Side-chain substitutions in a minibinder against a YCII-related protein

The surface our binder covers is a set of strands and their neighboring loops on a YCII-related domain-containing protein from Actinomycetes. The binder, 81 residues long, meets it with helices 1 and 3.

Target sequence: MHVLVLGRDGPQFVHEEHPLHEEHQAYMDRWLPRLLARGPLLSPDEHEGSVHVVRVDDPHMGHAFAFEEPFAAAGWYAAVTVTPYLPLTDGTMWDRPRAPRGTRSSFVTATSTPGGTYDDWVFAGSLLDADGLVVGFAGALDLTEHEAAARVPGAEVSRWRRGGRDQEV

Starting binder: DLEDLLDMMEWYLYVLERQVAKIGDEEHEEEYKYLKEKFEDMIKNFDPDDAEEYYKKFAELRKEMRKFLVELAIILQKKKK

In silico complex, binder last:
């Protein structure tokens, strides 16, 4: 199964250089084989939260991922949500070509499922309730916030970018 | 890889079962049973000497499962209005 984990920055979040930033990256390195996507939420260019989509064996593993994570454990998030997630895209965000320089990306959440295919999404999936019913949709697009809002009417839209370590070589 | 694909497809079937039950329509229940039986049959008949061909067959079946799941999700969201 998968979960979508959303973190919203609290007042204790340290955006400047801090040892927990490397601890967070090291934590994610240990989970990397299970990660489908990750990246910060931005407003407009400042870190405001985080998005992770992770493959887990059960809901308890999903909770452990979300709350044993160094920022969460340090109390740096004001809110952390863990939602069962059914991927509608194939592969991981790392399986996709890099977006051209200057490309703006957006993260959306909605109660409505957009029809059609998801081939142009960075990642996309269904939000599930505790009974396994589809109750919404979440994903990321290489579109501006305005363009993303037009693509998914009624969605909550945030600026987003691909996260993780730089591995250019 | 194949194990990750099969785990995903089992997760699709888990969700499809619940959505079909919530809708309660006989045609959708029959489609769910068809997809589940096809998946189980492909697992039973899996031939390691033809692993690449079976991977393609599983991938095509997941596309069918995904299309059906999106259809059911749209139906359910309309009923909540």
């Amino acid at each position: 199964m998968h979960v979508l984990v959303l973190g919203r920055d609290g007042p204790q979040f340290v955006h400047e250089e801090h040892p927990l930033h490397e601890e967070h990256q090291a934590y994610m390195d240990r989970w990397l084989p299970r990660l489908l996507a990750r990246g910060p939420l931005l407003s407009p260019d400042e870190h405001e939260g985080s998005v992770h989509v992770v493959r887990v064996d059960d809901p308890h593993m999903g909770h452990a991922f979300a709350f044993e994570e160094p920022f969460a454990a340090a109390g740096w998030y004001a809110a952390v949500t863990v939602t069962p997630y059914l991927p509608l895209t194939d592969g991981t965000m790392w399986d996709r070509p890099r977006a051209p320089r200057g490309t703006r990306s957006s993260f959306v959440t909605a109660t409505s499922t957009p029809g059609g295919t998801y081939d142009d999404w960075v990642f996309a999936g269904s939000l599930l309730d505790a009974d396994g019913l589809v109750v919404g949709f979440a994903g990321a697009l290489d579109l501006t916030e305005h363009e993303a809002a037009a693509r998914v009417p009624g969605a909550e839209v945030s600026r987003w970018r691909r996260g993780g370590r730089d591995q250019e070589v | 890889d194949l194990e990750d694909l099969l785990d995903m497809m089992e997760w699709y079937l888990y969700v499809l079962e619940r959505q079909v039950a919530k809708i309660g329509d006989e045609e959708h229940e029959e489609e769910y049973k068809y997809l589940k039986e096809k998946f189980e049959d492909m697992i039973k008949n899996f031939d390691p000497d033809d692993a690449e061909e079976y991977y393609k067959k599983f991938a095509e079946l997941r596309k069918e499962m995904r299309k059906f799941l999106v259809e059911l999700a749209i139906i359910l969201q309309k009923k909540k209005k």

All structures here are models, and the effects on binding are estimated from them without any experimental test. We compare each variant with the parent, the best design up to that point, which stays in place unless a variant beats it.

1. R66G/K80Y leaves predicted affinity about the same. In helix 3, R66 lies against target L88, hydrogen bonds to its backbone and forms a salt bridge with target D90. Glycine keeps only a glancing contact with L88, and neither residue at binder position 80 engages the target steadily. Binder Q19 gains a hydrogen bond to the target V134 backbone, which may help offset the loss.

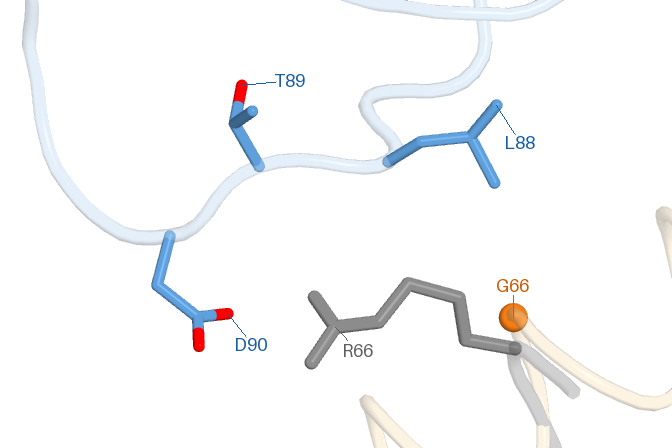
R66G beside target L88, T89 and D90, with the old side chain gray, the new one orange and target residues blue, as in all the close-ups. These views use one predicted model apiece and draw its polar contacts as dashes; the discussion ignores those that don't recur across predictions.

2. A73R/Q77K is expected to reduce affinity sharply. The small A73 in helix 3 rests on target V134, whereas arginine reaches the backbones of target T111, V134 and V135. Lysine still touches target S112 but loses glutamine's bond to the T113 backbone, and binder V70 leaves target L88. The added bonds perhaps come at the price of crowding a close fit.

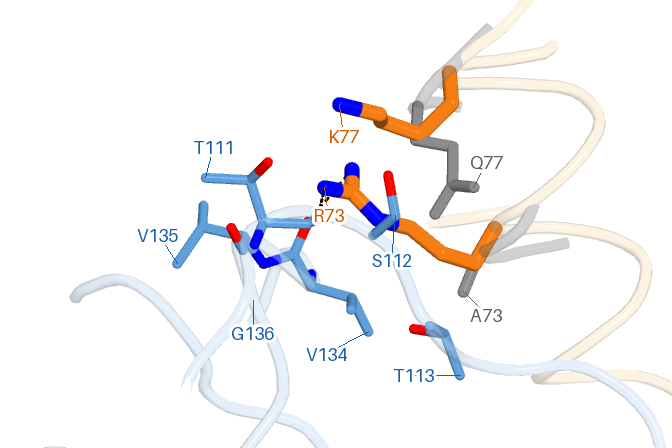
A73R/Q77K near target T111, S112, T113, V134, V135 and G136.

3. With K22G/R66K, predicted binding is much weaker. Lysine at 66 retains the arginine's contacts with target L88 and D90, while glycine at 22 gives up contact with target L133. Glycine also tends to destabilize a helix, so I suspect the helix 1 substitution, though the pair does not isolate it.

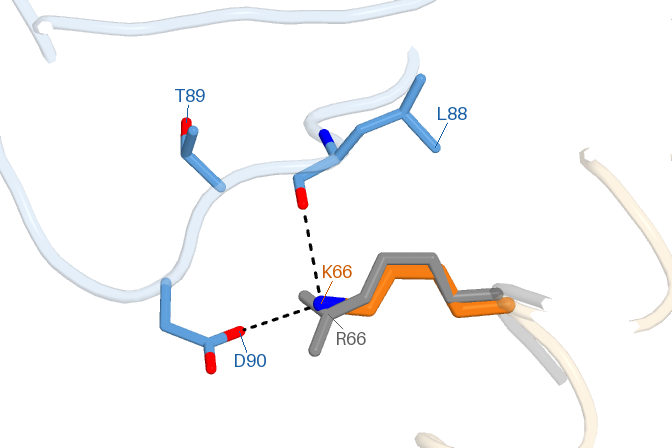
R66K beside target L88, T89 and D90.

4. R18K/I74L ranks level with the parent. In helix 1, lysine stays against target G132 but lacks arginine's hydrogen bond to the target D131 backbone. In helix 3, isoleucine and leucine both merely graze target T113. Both substitutions conserve side-chain character, and that seems sufficient here.

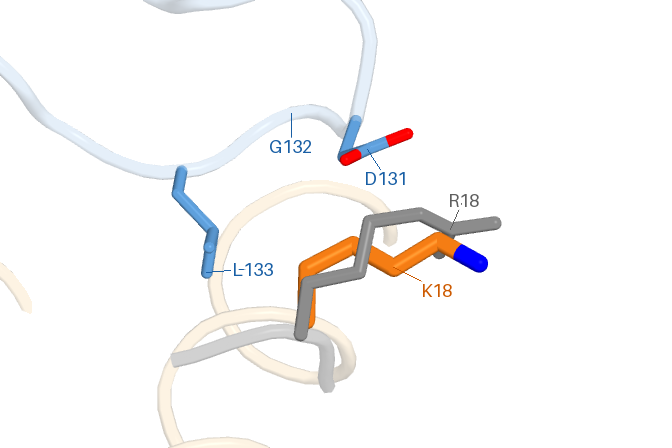
R18K near target D131, G132 and L133.

5. Q19E/R66K underperforms in silico. Q19 in helix 1 lies against target V134, but glutamate only skims it, and this time K66 makes no salt bridge with target D90. Binder M8 and W11 also lose contacts, with target H2 and with L86 and L128, respectively. A negative charge may sit poorly beside this hydrophobic strand and loosen the helix.

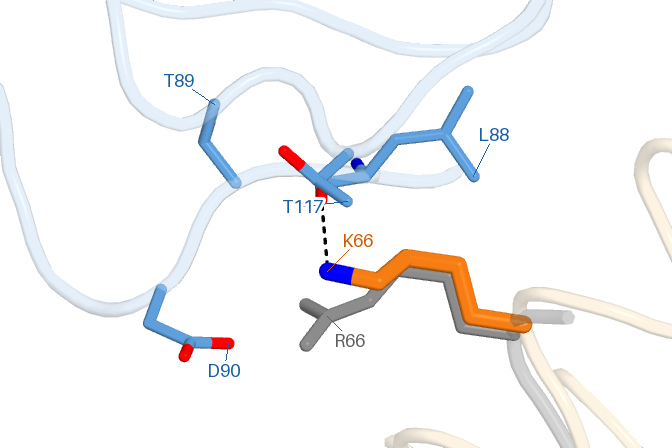
R66K with target L88, T89, D90 and T117.

6. Q19H/R62E ranks far worse. In the parent, Q19 touches target V134, and R62 in helix 3 pairs with target D90. The variant cannot be placed reliably on the target, so we have no new contacts to read. Repulsion between glutamate and D90 is plausible, as is a poor fit for the histidine ring.

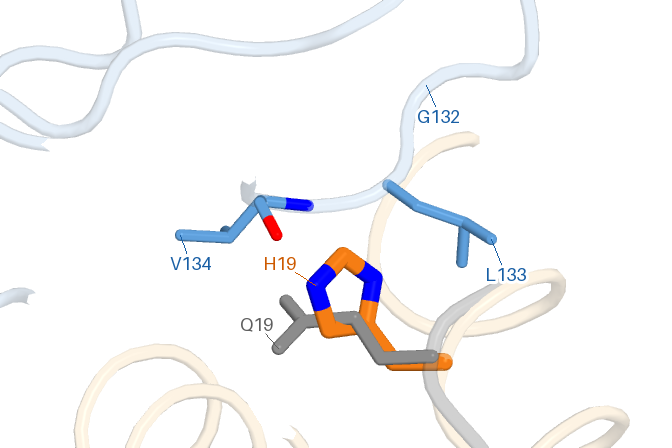
Q19H near target G132, L133 and V134.

7. For Y14H/V70H, predicted affinity is much lower. Y14 in helix 1 only brushes target D131 and G132, while V70 in helix 3 nestles against target L88 and Y118. Again the binding geometry is uncertain. A larger, polar ring in valine's hydrophobic site looks the likelier cause.

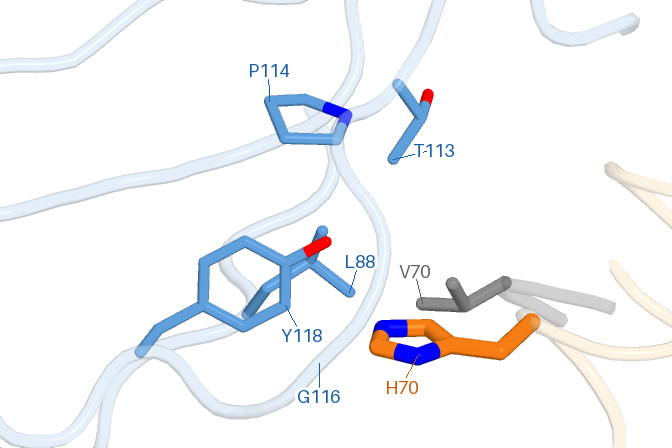
V70H among target L88, T113, P114, G116 and Y118.

8. R66L/L69I underperforms by a wide margin in silico, with no dependable model of the complex. Leucine cannot make R66's polar contacts with target L88 and D90, but neither could glycine in variant 1. We might therefore look to position 69 in helix 3, where isoleucine's different branching could disturb the fit against target L86.

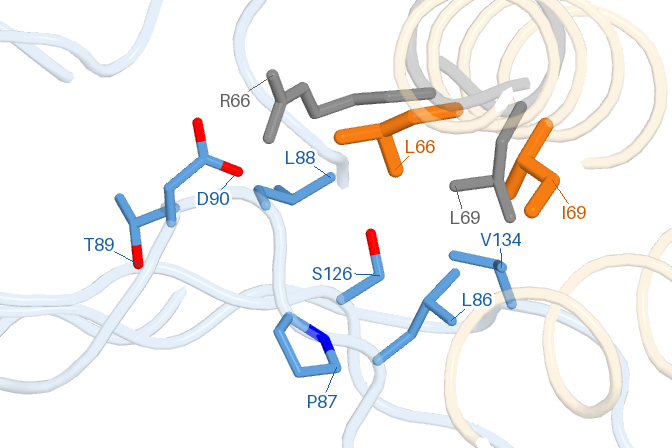
R66L/L69I near target L86, P87, L88, T89, D90, S126 and V134.

9. M8D/Y12M is expected to enhance affinity and becomes the parent. Early in helix 1, M8 touches target H2 and P87, whereas aspartate forms a salt bridge with target R55. Methionine at 12 preserves tyrosine's contact with target L86, without its bond to the P87 backbone. Binder Q19 also gains a bond to the target V134 backbone, and R66 shifts its backbone bond from target L88 to T89. The charge pair is an appealing explanation, but the two substitutions share the credit.

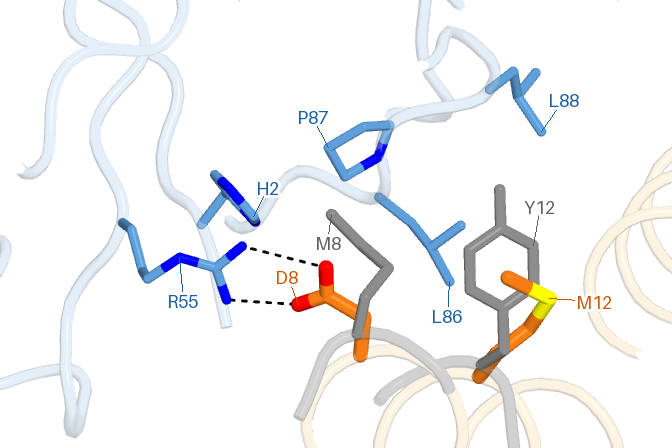
M8D/Y12M with target H2, R55, L86, P87 and L88.

10. M12V/V70L makes predicted binding far weaker. Valine at 12 still reaches target L86, and leucine at 70 keeps target L88 and T113 but loses Y118. Binder D4 and D8 both part from target R55, and Q77 loses its bond to target T113. Losses on both helices suggest that these modest changes of shape alter how the whole binder sits.

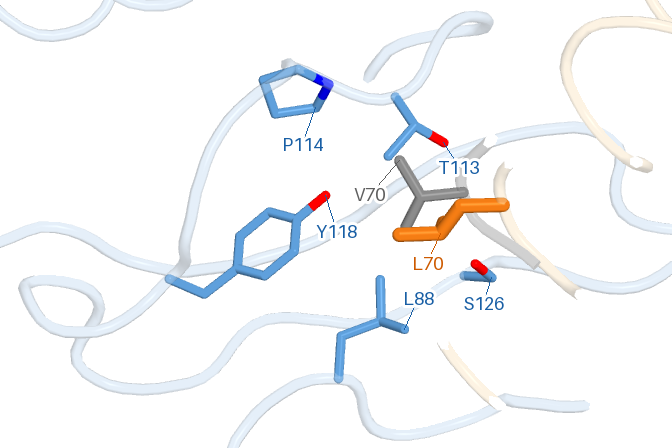
V70L among target L88, T113, P114, Y118 and S126.

11. R18K/Q77E brings little change in predicted affinity. Lysine again lacks the bond to the target D131 backbone. Glutamate, late in helix 3, keeps glutamine's contacts with target S112 and the T113 backbone and adds a bond to the T113 side chain. A carboxylate is a natural partner for that hydroxyl, yet the pair yields no net gain.

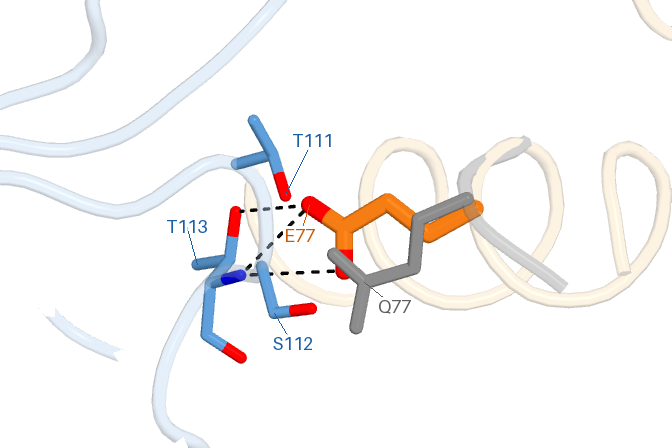
Q77E beside target T111, S112 and T113.

12. Q19F/R66T ranks much worse, and the binder's position becomes uncertain. Phenylalanine cannot reproduce Q19's hydrogen bond to the target V134 backbone. Threonine is too short for R66's reach to target T89 and D90, and it favors helices less. Either substitution could be responsible.

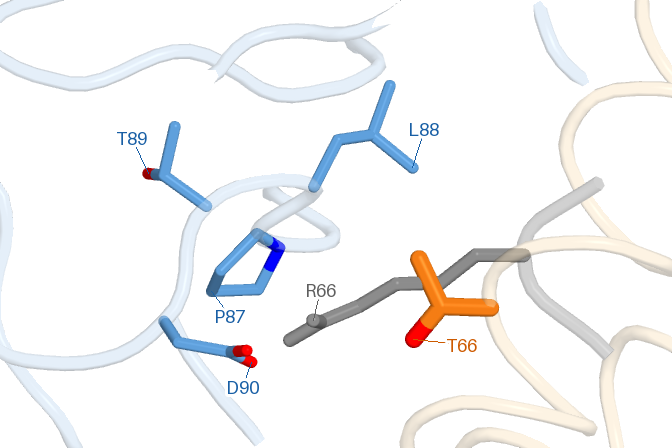
R66T near target P87, L88, T89 and D90.

13. L69V/Q77R performs on a par with the parent in silico. The shorter valine keeps target L86 but no longer reaches V134. Arginine exchanges glutamine's bond to target T113 for bonds to T111 and S112. Binder Q19 leaves target V134, while Y14 gains a bond to the target D131 backbone, so gains and losses may cancel. Since valine branches like isoleucine, branching alone cannot account for variant 8.

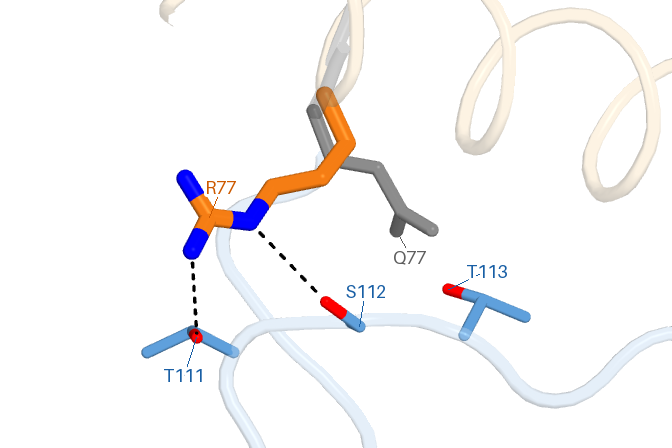
Q77R beside target T111, S112 and T113.

14. With R18L/R66A, predicted binding is essentially unchanged. Leucine rests against target G132 and alanine against target L88, but the arginines' bonds to target D131, T89 and D90 are gone. So are the bridge from binder D8 to target R55 and the contact from K22 to target L133. New bonds from binder Y14 and Q19 to the backbones of target D131 and G132 may compensate. Neither arginine appears essential.

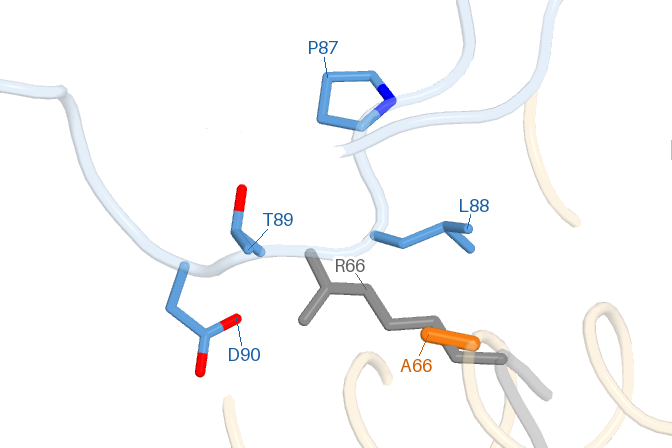
R66A near target P87, L88, T89 and D90.

15. L69F/Q77E outperforms the parent in silico and replaces it. Phenylalanine keeps leucine's contacts with target L86 and V134 and extends to S126 and L128, while glutamate again bonds to both the backbone and side chain of target T113. Binder L76 now meets target V134, and Q19 bonds to the target G132 backbone. Q77E gave no gain alongside R18K, which points, without proof, to the ring covering more of the hydrophobic strand surface.

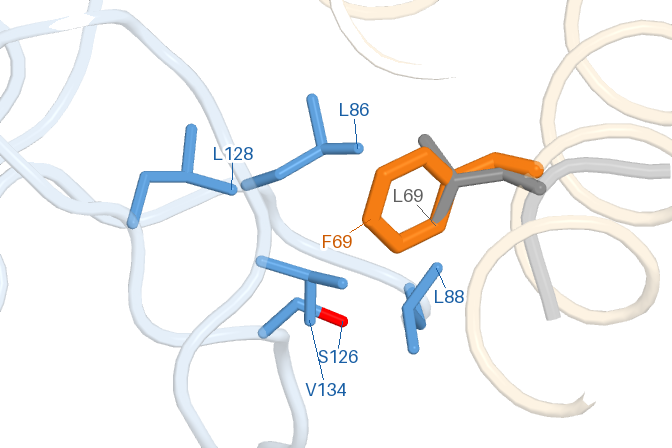
L69F among target L86, L88, S126, L128 and V134.

16. For W11F/K80R, predicted affinity is higher, and we take this variant as the parent. In helix 1, phenylalanine retains tryptophan's contacts with target M1, L86 and L128, dropping Y85. By now K80 bonds to the target V134 backbone, and arginine does the same. Binder F69 trades target L128 for L88. The smaller ring may let the helices settle better, but the contacts offer no clear explanation.

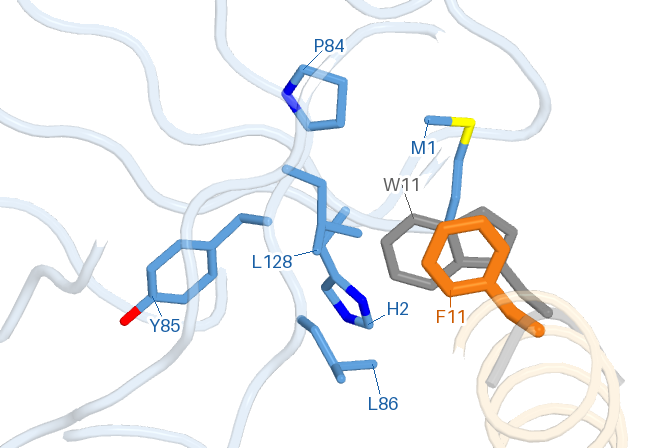
W11F with target M1, H2, P84, Y85, L86 and L128.

17. M12Y/E77R is expected to reduce affinity. Tyrosine keeps target L86 and restores the bond to the P87 backbone. Arginine bonds to target S112 but gives up all of glutamate's contacts with T113. That loss may outweigh the gain, although arginine was tolerated in place of glutamine in variant 13, and tyrosine could also contribute.

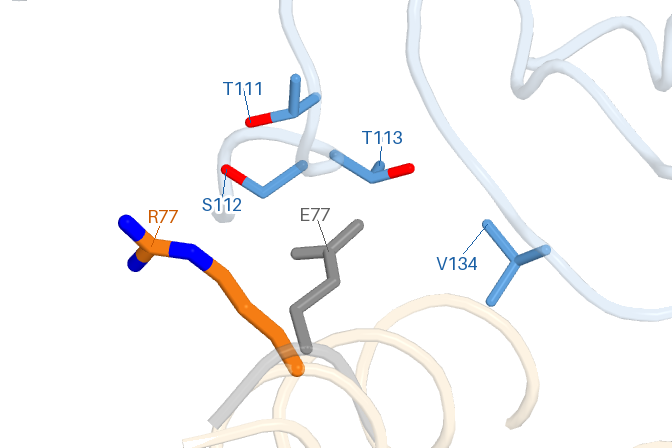
E77R near target T111, S112, T113 and V134.

The best design overall is variant 16, which carries M8D/W11F/Y12M/L69F/Q77E/K80R. It ranks far better in silico than the starting binder, and its interface is modeled with confidence.

Final binder: DLEDLLDDMEFMLYVLERQVAKIGDEEHEEEYKYLKEKFEDMIKNFDPDDAEEYYKKFAELRKEMRKFFVELAIILEKKRK

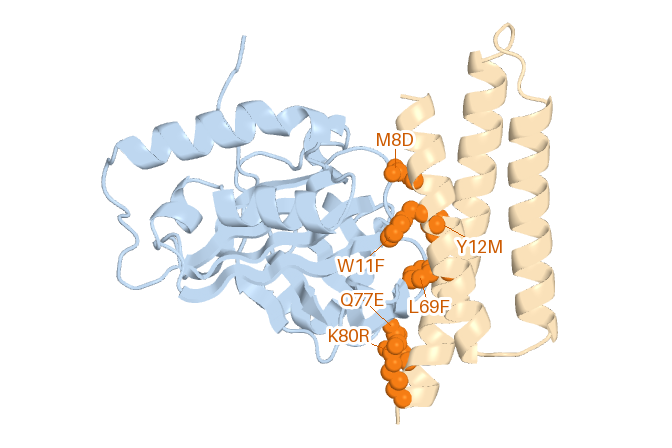
The whole final complex, with the target pale blue, the binder pale orange and the side chains that differ from the start as orange spheres.

So what does this target want? Remembering that every substitution was tested in a pair, we can say that the predictions favor a hydrophobic center over target L86, L88, L128 and V134. The binder supplies it with phenylalanines at 11 and 69, methionine at 12, valine at 15 and leucine at 76. They also favor keeping binder V70 and A73 small, since every variant with a larger residue at either position ranks far worse.

Around that center, the models favor matched polar groups: binder D4 and D8 facing target R55, E77 at target T113, Q19 and R80 along the target V134 backbone, and R62 opposite target D90. Binder positions 18 and 66 are more forgiving, though variants with lysine, leucine or threonine at 66 all underperform. The predictions argue against replacing Q19 with an acid or a ring, putting glycine at 22, or placing a negative charge at 62. They also caution against judging a design by added hydrogen bonds, which can accompany much weaker predicted binding.